# Fitting a nanobody to a hydrophobic patch with a charged rim

The site on the plasmid stabilization system protein from Cyclobacteriaceae posed a problem of mixed chemistry. Its helices and a neighbouring strand presented aromatic and aliphatic side chains among lysines, an arginine and acidic residues. A binder had to cover the greasy surface without leaving those charges buried and unpaired.

Target sequence: MIFKVKFLPASKGDIDEIFSWYEKQNKIAAKKFLIGLRSKLKYIQKHPLHCQVVYKGIRSILIDKFPYQIHFLVEEDTSLIIVFSITHTSRDPEVWKKRLK

Starting nanobody: ELQLVESGGGLVQAGGSLTVSCAASGFTFSDNVMGWSRQAPGKERELVAGINRDGSTTYADTVKGRFTISRDNAKNTLYLQMNSLKPEDTAMYYCARSLFRFFPEFGDFDYWGQGTQVTVSG

Predicted starting complex, target first:
Amino acid sequence: MIFKVKFLPASKGDIDEIFSWYEKQNKIAAKKFLIGLRSKLKYIQKHPLHCQVVYKGIRSILIDKFPYQIHFLVEEDTSLIIVFSITHTSRDPEVWKKRLK
Amino acid sequence: ELQLVESGGGLVQAGGSLTVSCAASGFTFSDNVMGWSRQAPGKERELVAGINRDGSTTYADTVKGRFTISRDNAKNTLYLQMNSLKPEDTAMYYCARSLFRFFPEFGDFDYWGQGTQVTVSG
């Protein structure tokens, strides 16, 4: 079974901000960011438990060719992936850890 | 007064074609990601097709090559053309909208219509 993906509202905001930032610089880069993010979300759907837990059950995976990582939670009993954040790899982890509550 | 009103459902024989449509009001249609989902009896709602603001599309594997999603921004209308229909396509078909402008393929929509029934006999 493939897990369903749900986005926290804050993570939707993350994606919107990142895309808008790249779009102002170079629309091709913005589209490549979305393609890379889509690819990793599809990977997580197929292999939800392959990514290491980094904090209180939250797992992380890097987006290829971009300095951003996806933080997500896996709910195995409901076959659900909850995307917590898409944040720059140099960002203070507290930014996404606060969303856990 | 946000509304999504589906129409065009009905009974069709296997191998036949049908187009369902969705009239949208109460929001800026052209700014939104739109999609079709369906729910068969005893099953969970599943994504059928999605269409981005730029017109790019995505389809569930079970309908790819048979169904075509399209939008008419001037008429605030979403369409699903269904060809080569199978009994397994029998379901309530829901028009859906997302304020989130990305990834309709994951089916994370925030508003749905009441649905239109498509029944494929044979």

All structures and binding effects here were predicted, not measured, and may be mistaken. Numbering runs sequentially along each chain, not by an antibody scheme. Each mutant was made from the best design so far, called the template.

## The CDR3 loop across the strand and helices

At the start, the binder's third variable loop, CDR3, laid Phe100, Phe102, Phe103 and Phe106 on the target. Its Arg101, Glu105 and Asp108 formed salt bridges with target Asp16, Arg38 and Lys12, respectively.

The first mutant had leucine in place of Arg101, methionine in place of Phe102, leucine in place of Phe106 and tyrosine in place of Asp108. It ranked far worse and could not be placed reliably on the target. Removing aromatic rings along with the partners of target Asp16 and Lys12 probably left too little to anchor the loop.

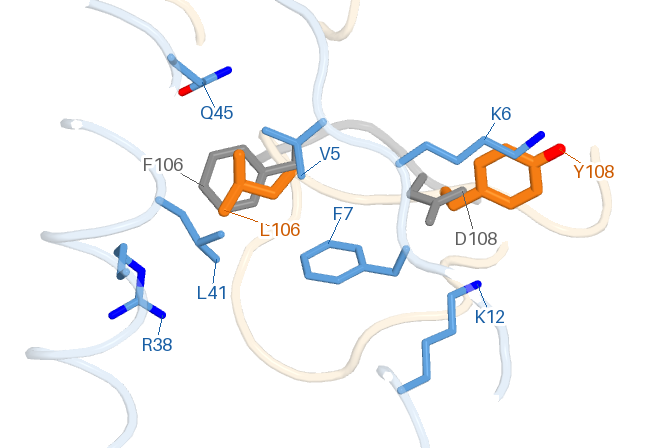
Tyrosine in place of Asp108 and leucine in place of Phe106, laid onto the earlier pose near target Phe7, Lys12 and Leu41, with old side chains gray, new ones orange and target residues blue. Dashes in these pictures mark polar contacts in a single prediction; the text counts only contacts that most of the models share.

Alanine in place of Phe106, with methionine in place of Asp108, came out far behind in the prediction. No dependable pose emerged. Alanine was presumably too small to cover target Val5, Phe7 and Leu41, and methionine offered target Lys12 no charge.

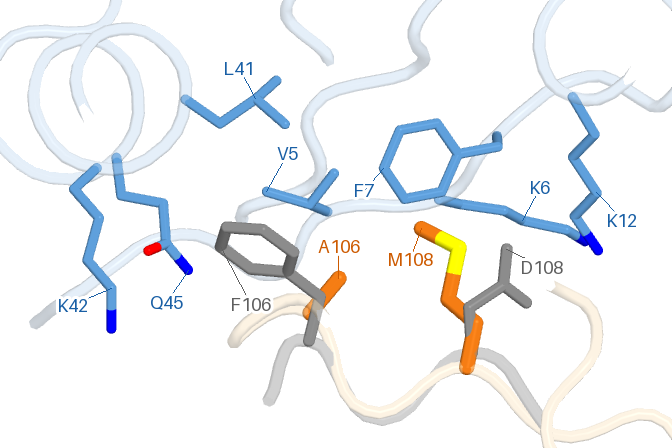
Alanine in place of Phe106 and methionine in place of Asp108, overlaid on the earlier pose by target Val5, Phe7 and Lys12.

With tyrosine in place of both Phe100 and Arg101, the design ranked far worse, and its position was uncertain. Phe100 had rested against target Phe7, Lys12 and Ile15, where an added hydroxyl may have been costly to bury. The arginine that paired with target Asp16 was also gone.

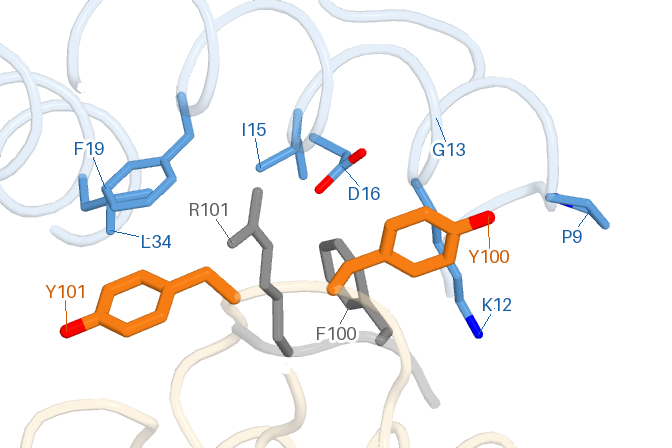
Tyrosine in place of Phe100 and Arg101, near target Lys12, Ile15, Asp16 and Phe19.

The next mutant carried tyrosine in place of Asn32, glutamine in place of Ser56, aspartate in place of Glu105 and tyrosine in place of Phe106. The modelled interface improved, and all four swaps entered the template. Tyr106 kept the ring's contacts with target Val5, Phe7 and Leu41 and added a hydrogen bond to target Gln45. The shorter Asp105 kept the salt bridge to target Arg38 and also lay against that residue.

These two swaps seemed the likelier contributors, since binder positions 32 and 56 made no lasting contact. Elsewhere, binder Arg101 traded its salt bridge with target Asp16 for a backbone hydrogen bond, and binder Asp54 came near the like charge of target Glu23.

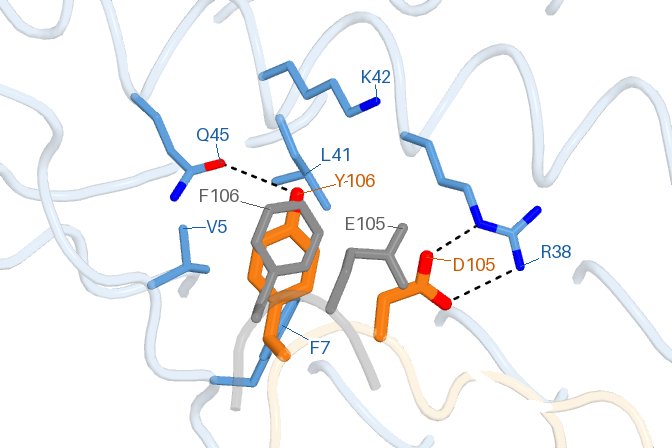
Tyrosine in place of Phe106 and aspartate in place of Glu105, with target Phe7, Arg38, Leu41 and Gln45.

## The CDR3 rings and their neighbours

Tyrosine in place of Phe100, arginine in place of Tyr106, glutamate in place of Asp108 and serine in place of Asp110 together ranked far worse. Without a credible pose, only the old contacts offered clues. Both aspartates had paired with target Lys12, and arginine brought charge to a position that had faced mostly hydrocarbon.

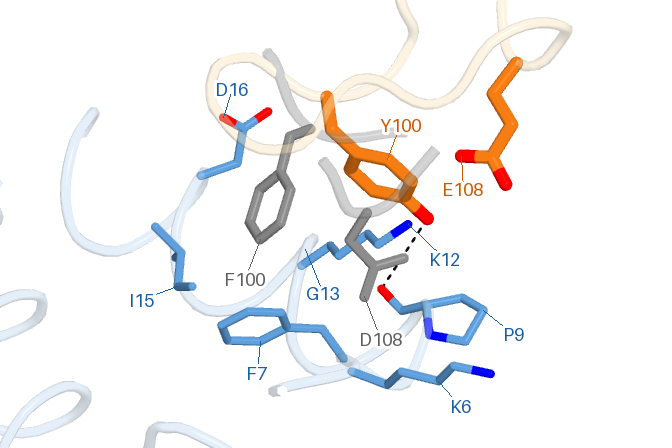
Tyrosine in place of Phe100 and glutamate in place of Asp108, beside target Phe7, Lys12 and Ile15.

Another mutant combined glycine in place of Leu99, isoleucine in place of Phe102, asparagine in place of Asp105 and alanine in place of Tyr106. It fell far behind in the prediction and found no settled orientation. It lacked the rings that had covered target Phe19 and Leu41 and the charge facing target Arg38, and glycine may have loosened the loop.

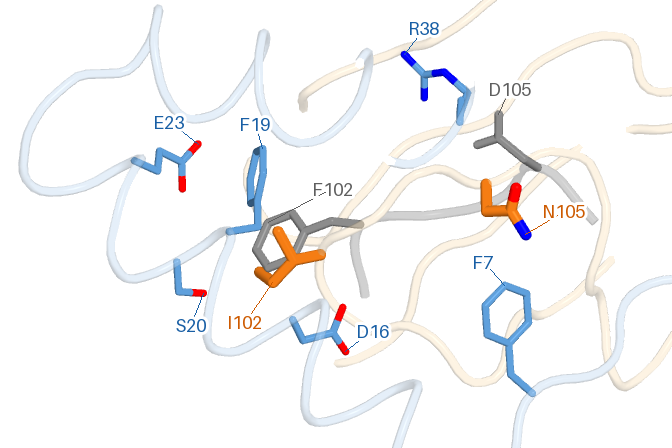
Isoleucine in place of Phe102 and asparagine in place of Asp105, near target Asp16, Phe19 and Arg38.

With tyrosine in place of Phe102 and phenylalanine in place of Tyr106, the modelled interface deteriorated sharply, leaving no trustworthy pose. One swap added a hydroxyl near target Phe19, and the other removed the one suited to bonding target Gln45. The contacts did not explain so large an effect.

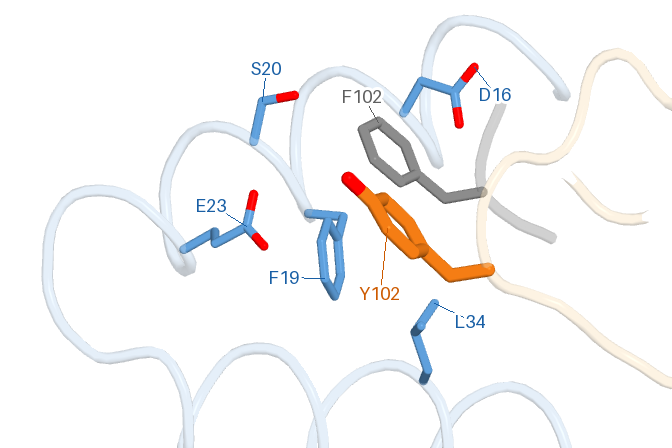
Tyrosine in place of Phe102, among target Asp16, Phe19 and Leu34.

Isoleucine in place of Leu99, arginine in place of Phe100, serine in place of Phe103 and glutamine in place of Asp105 ranked far worse. The binder's placement was unresolved. Its Phe103 had sat among target Phe7, Ile15, Leu37, Arg38 and Leu41, a largely nonpolar setting that a small, polar serine was unlikely to fill.

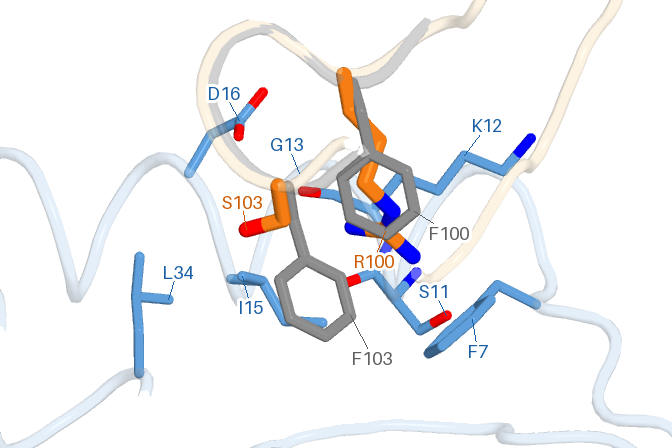
Arginine in place of Phe100 and serine in place of Phe103, set onto the earlier pose near target Phe7, Lys12 and Ile15.

Tyrosine in place of Phe102, with tryptophan in place of Phe103, came out behind in the prediction. Trp103 found room against target Ile15, Leu34, Leu37, Arg38 and Leu41 but did not reach target Phe7. Tyr102 kept target Phe19 and lost target Asp16, while binder Tyr106 lost its hydrogen bond. The larger side chains may have nudged the loop out of register.

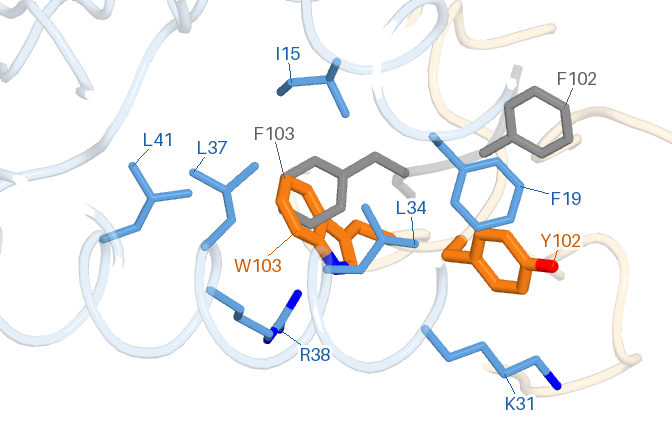
Tryptophan in place of Phe103 and tyrosine in place of Phe102, with target Ile15, Phe19, Leu34 and Leu37.

A mutant with glutamine in place of Ser98 and aspartate in place of Phe100 ranked far worse and gave no convincing complex. Ser98 had only grazed target Lys12, so the likelier cause was a carboxylate where a ring had met target Phe7 and Ile15.

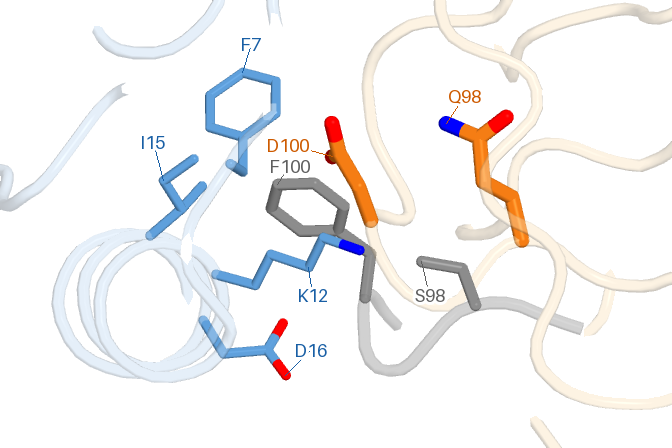
Aspartate in place of Phe100 and glutamine in place of Ser98, near target Phe7, Lys12 and Ile15.

Tryptophan in place of Phe100 and arginine in place of Tyr106 put the design far behind in the prediction. No new contacts could be trusted. Tryptophan may have been too bulky, and arginine was probably a poor cover for target Val5, Phe7 and Leu41.

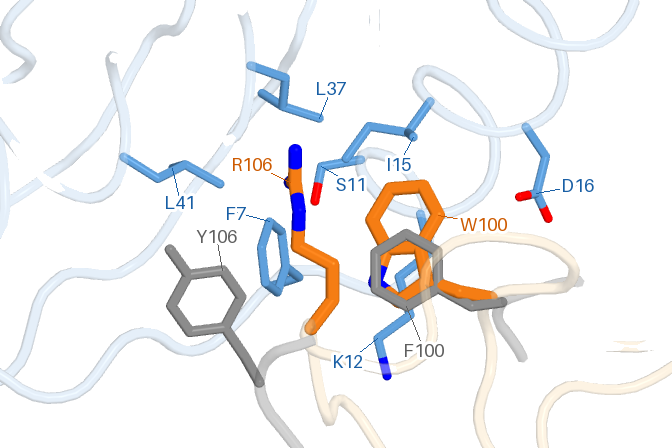
Arginine in place of Tyr106 and tryptophan in place of Phe100, laid onto the earlier pose by target Phe7, Ile15 and Leu41.

## CDR1, CDR2 and the rim of the site

Glutamine in place of Tyr32, proline in place of Arg101, glutamate in place of Asp105 and phenylalanine in place of Tyr106 ranked worse. The binder shifted, and its longer Glu105 bridged to both target Arg38 and Lys42. However, Pro101 lost touch with target Asp16, and Phe106 could not hydrogen-bond to target Gln45. The added charge pairing apparently did not offset the losses.

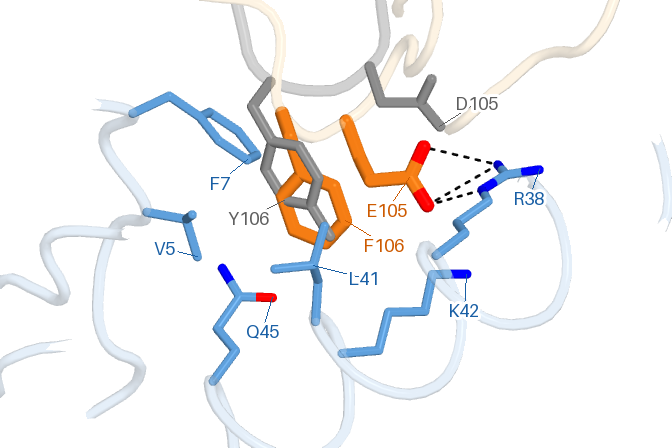
Phenylalanine in place of Tyr106 and glutamate in place of Asp105, with target Arg38, Lys42 and Gln45.

With alanine in place of Val33 and valine in place of Asp54, the modelled interface improved greatly, and both swaps joined the template. Asp54 had sat close to the negative charge of target Glu23, whereas Val54 nestled against target Phe19 and Lys31. Exchanging repulsion for nonpolar contact plausibly helped, although Ala33, with no steady contact, could have acted indirectly.

The pose also moved, bringing binder Gln56 and Phe102 onto target Leu34. Among the contacts given up was a salt bridge from the binder's framework Glu44 to target Lys4.

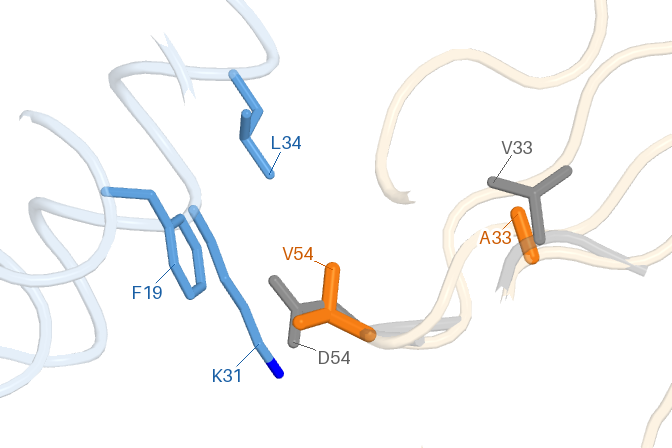
Valine in place of Asp54 and alanine in place of Val33, with the old binder laid onto the new pose near target Phe19, Lys31 and Leu34.

## The surface shared by CDR2 and CDR3

Next came aspartate in place of Val54, arginine in place of Gln56, tryptophan in place of Phe103 and phenylalanine in place of Tyr106. This mutant ranked far worse and had no well-defined pose. It restored the acid that had approached target Glu23 and put a positive charge where Gln56 had hydrogen-bonded to the backbone of target Lys31. Either could have caused repulsion.

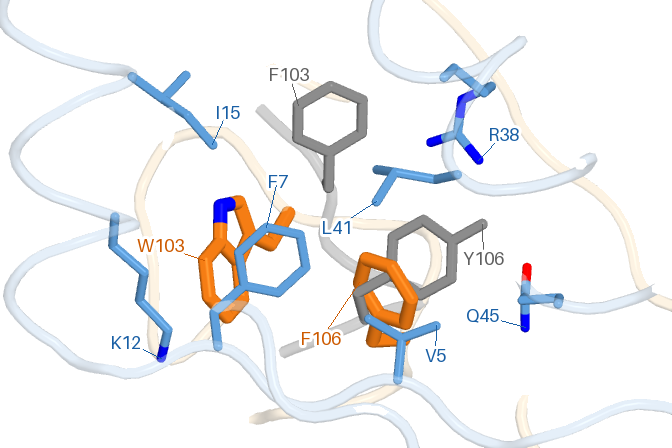
Phenylalanine in place of Tyr106 and tryptophan in place of Phe103, overlaid on the earlier pose near target Phe7, Ile15 and Gln45.

The modelled interface deteriorated greatly with leucine in place of Gln56, tyrosine in place of Phe102, leucine in place of Phe103 and phenylalanine in place of Tyr106. Leu103 kept target Leu37 and Arg38 but missed target Ile15 and Leu34. The hydrogen bonds to target Lys31 and Gln45 disappeared, and binder Asp105 switched from target Arg38 to Lys42. New bonds, including one from Tyr102 to target Asp16, seemingly could not compensate.

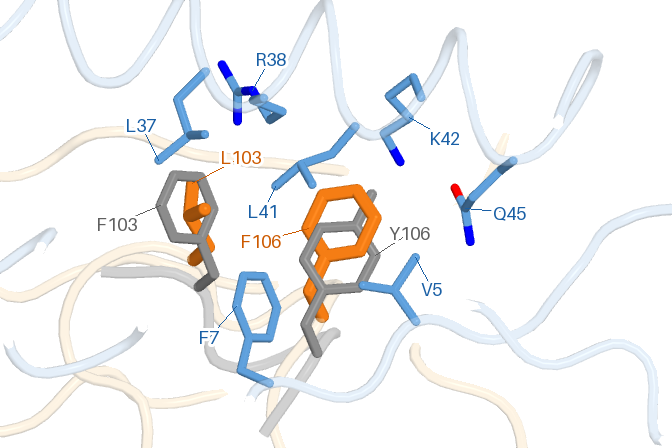
Phenylalanine in place of Tyr106 and leucine in place of Phe103, beside target Leu37, Arg38, Leu41 and Gln45.

Asparagine in place of both Asp105 and Tyr106 came out far behind in the prediction, with no reliable placement. A small neutral amide could presumably replace neither the charge facing target Arg38 nor the ring spanning target Phe7 and Leu41.

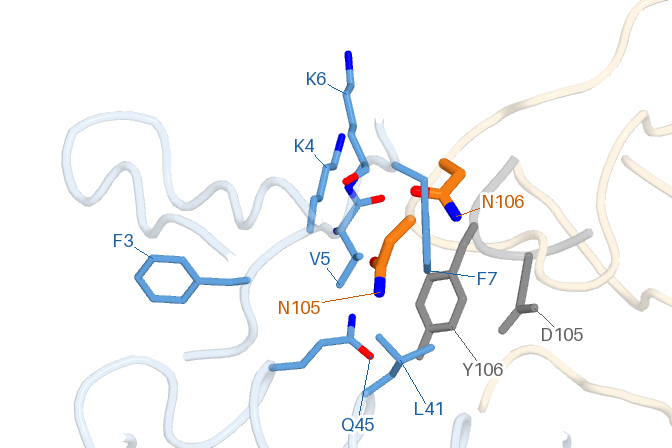
Asparagine in place of Asp105 and Tyr106, set onto the earlier pose by target Val5, Phe7 and Leu41.

With glutamine in place of Phe100 and histidine in place of Phe102, the design ranked far worse and its pose was doubtful. Both phenylalanines had touched target Ile15, and more polar side chains probably suited that surface poorly.

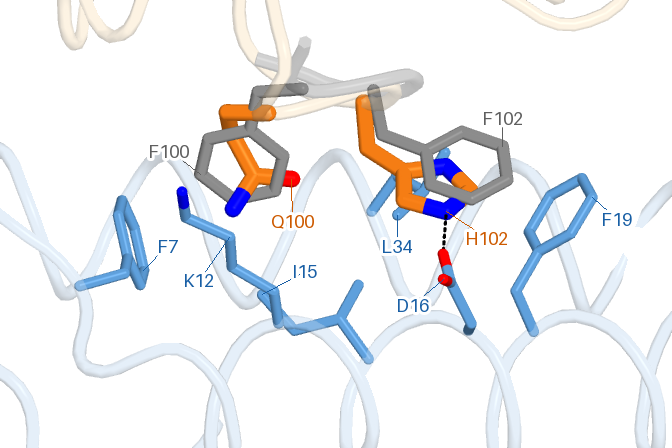
Histidine in place of Phe102 and glutamine in place of Phe100, near target Phe7, Ile15 and Phe19.

Arginine in place of Val54, leucine in place of Gln56, tyrosine in place of Phe102 and phenylalanine in place of Tyr106 fell far behind in the prediction. No clear arrangement emerged. Arg54 may have been repelled by target Lys31, and the swaps at 56 and 106 removed hydrogen-bonding groups.

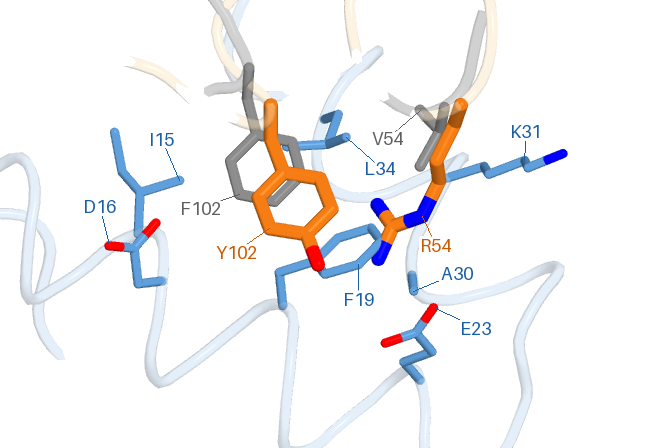
Tyrosine in place of Phe102 and arginine in place of Val54, laid onto the earlier pose near target Phe19, Glu23 and Lys31.

## The whole interface

The best design carried Tyr32, Ala33, Val54, Gln56, Asp105 and Tyr106. It ranked far better than the starting nanobody, and its interface was predicted with moderate confidence.

Final nanobody: ELQLVESGGGLVQAGGSLTVSCAASGFTFSDYAMGWSRQAPGKERELVAGINRVGQTTYADTVKGRFTISRDNAKNTLYLQMNSLKPEDTAMYYCARSLFRFFPDYGDFDYWGQGTQVTVSG

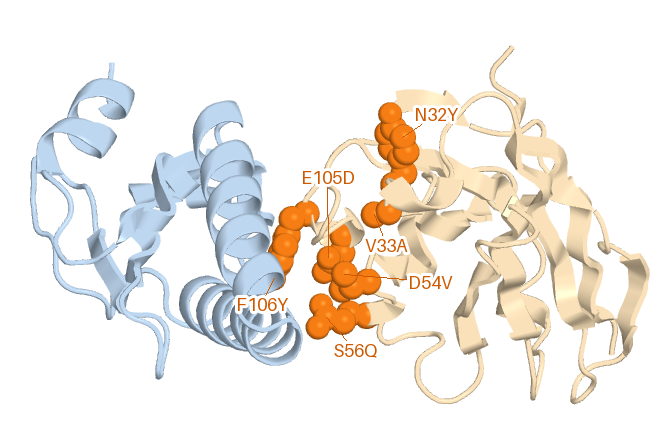
The final complex, with the target pale blue, the binder pale orange and side chains that differ from the start as orange spheres.

No swap was tested alone, so the preferences at each position remained inferences. The predictions favored an aromatic CDR3 core, with phenylalanine at binder positions 100, 102 and 103 covering target Phe7, Ile15, Phe19, Leu34 and Leu37. At binder position 106 they favored tyrosine, which covered target Val5, Phe7 and Leu41 while hydrogen-bonding to target Gln45.

Around that core, they favored an acid at 105 facing target Arg38, a small nonpolar side chain at 54 against target Phe19 and Lys31, and glutamine at 56 to reach the backbone of target Lys31. They disfavored designs that shrank, enlarged or charged the core rings, made the three phenylalanines more polar, neutralized position 105 or put either charge at position 54.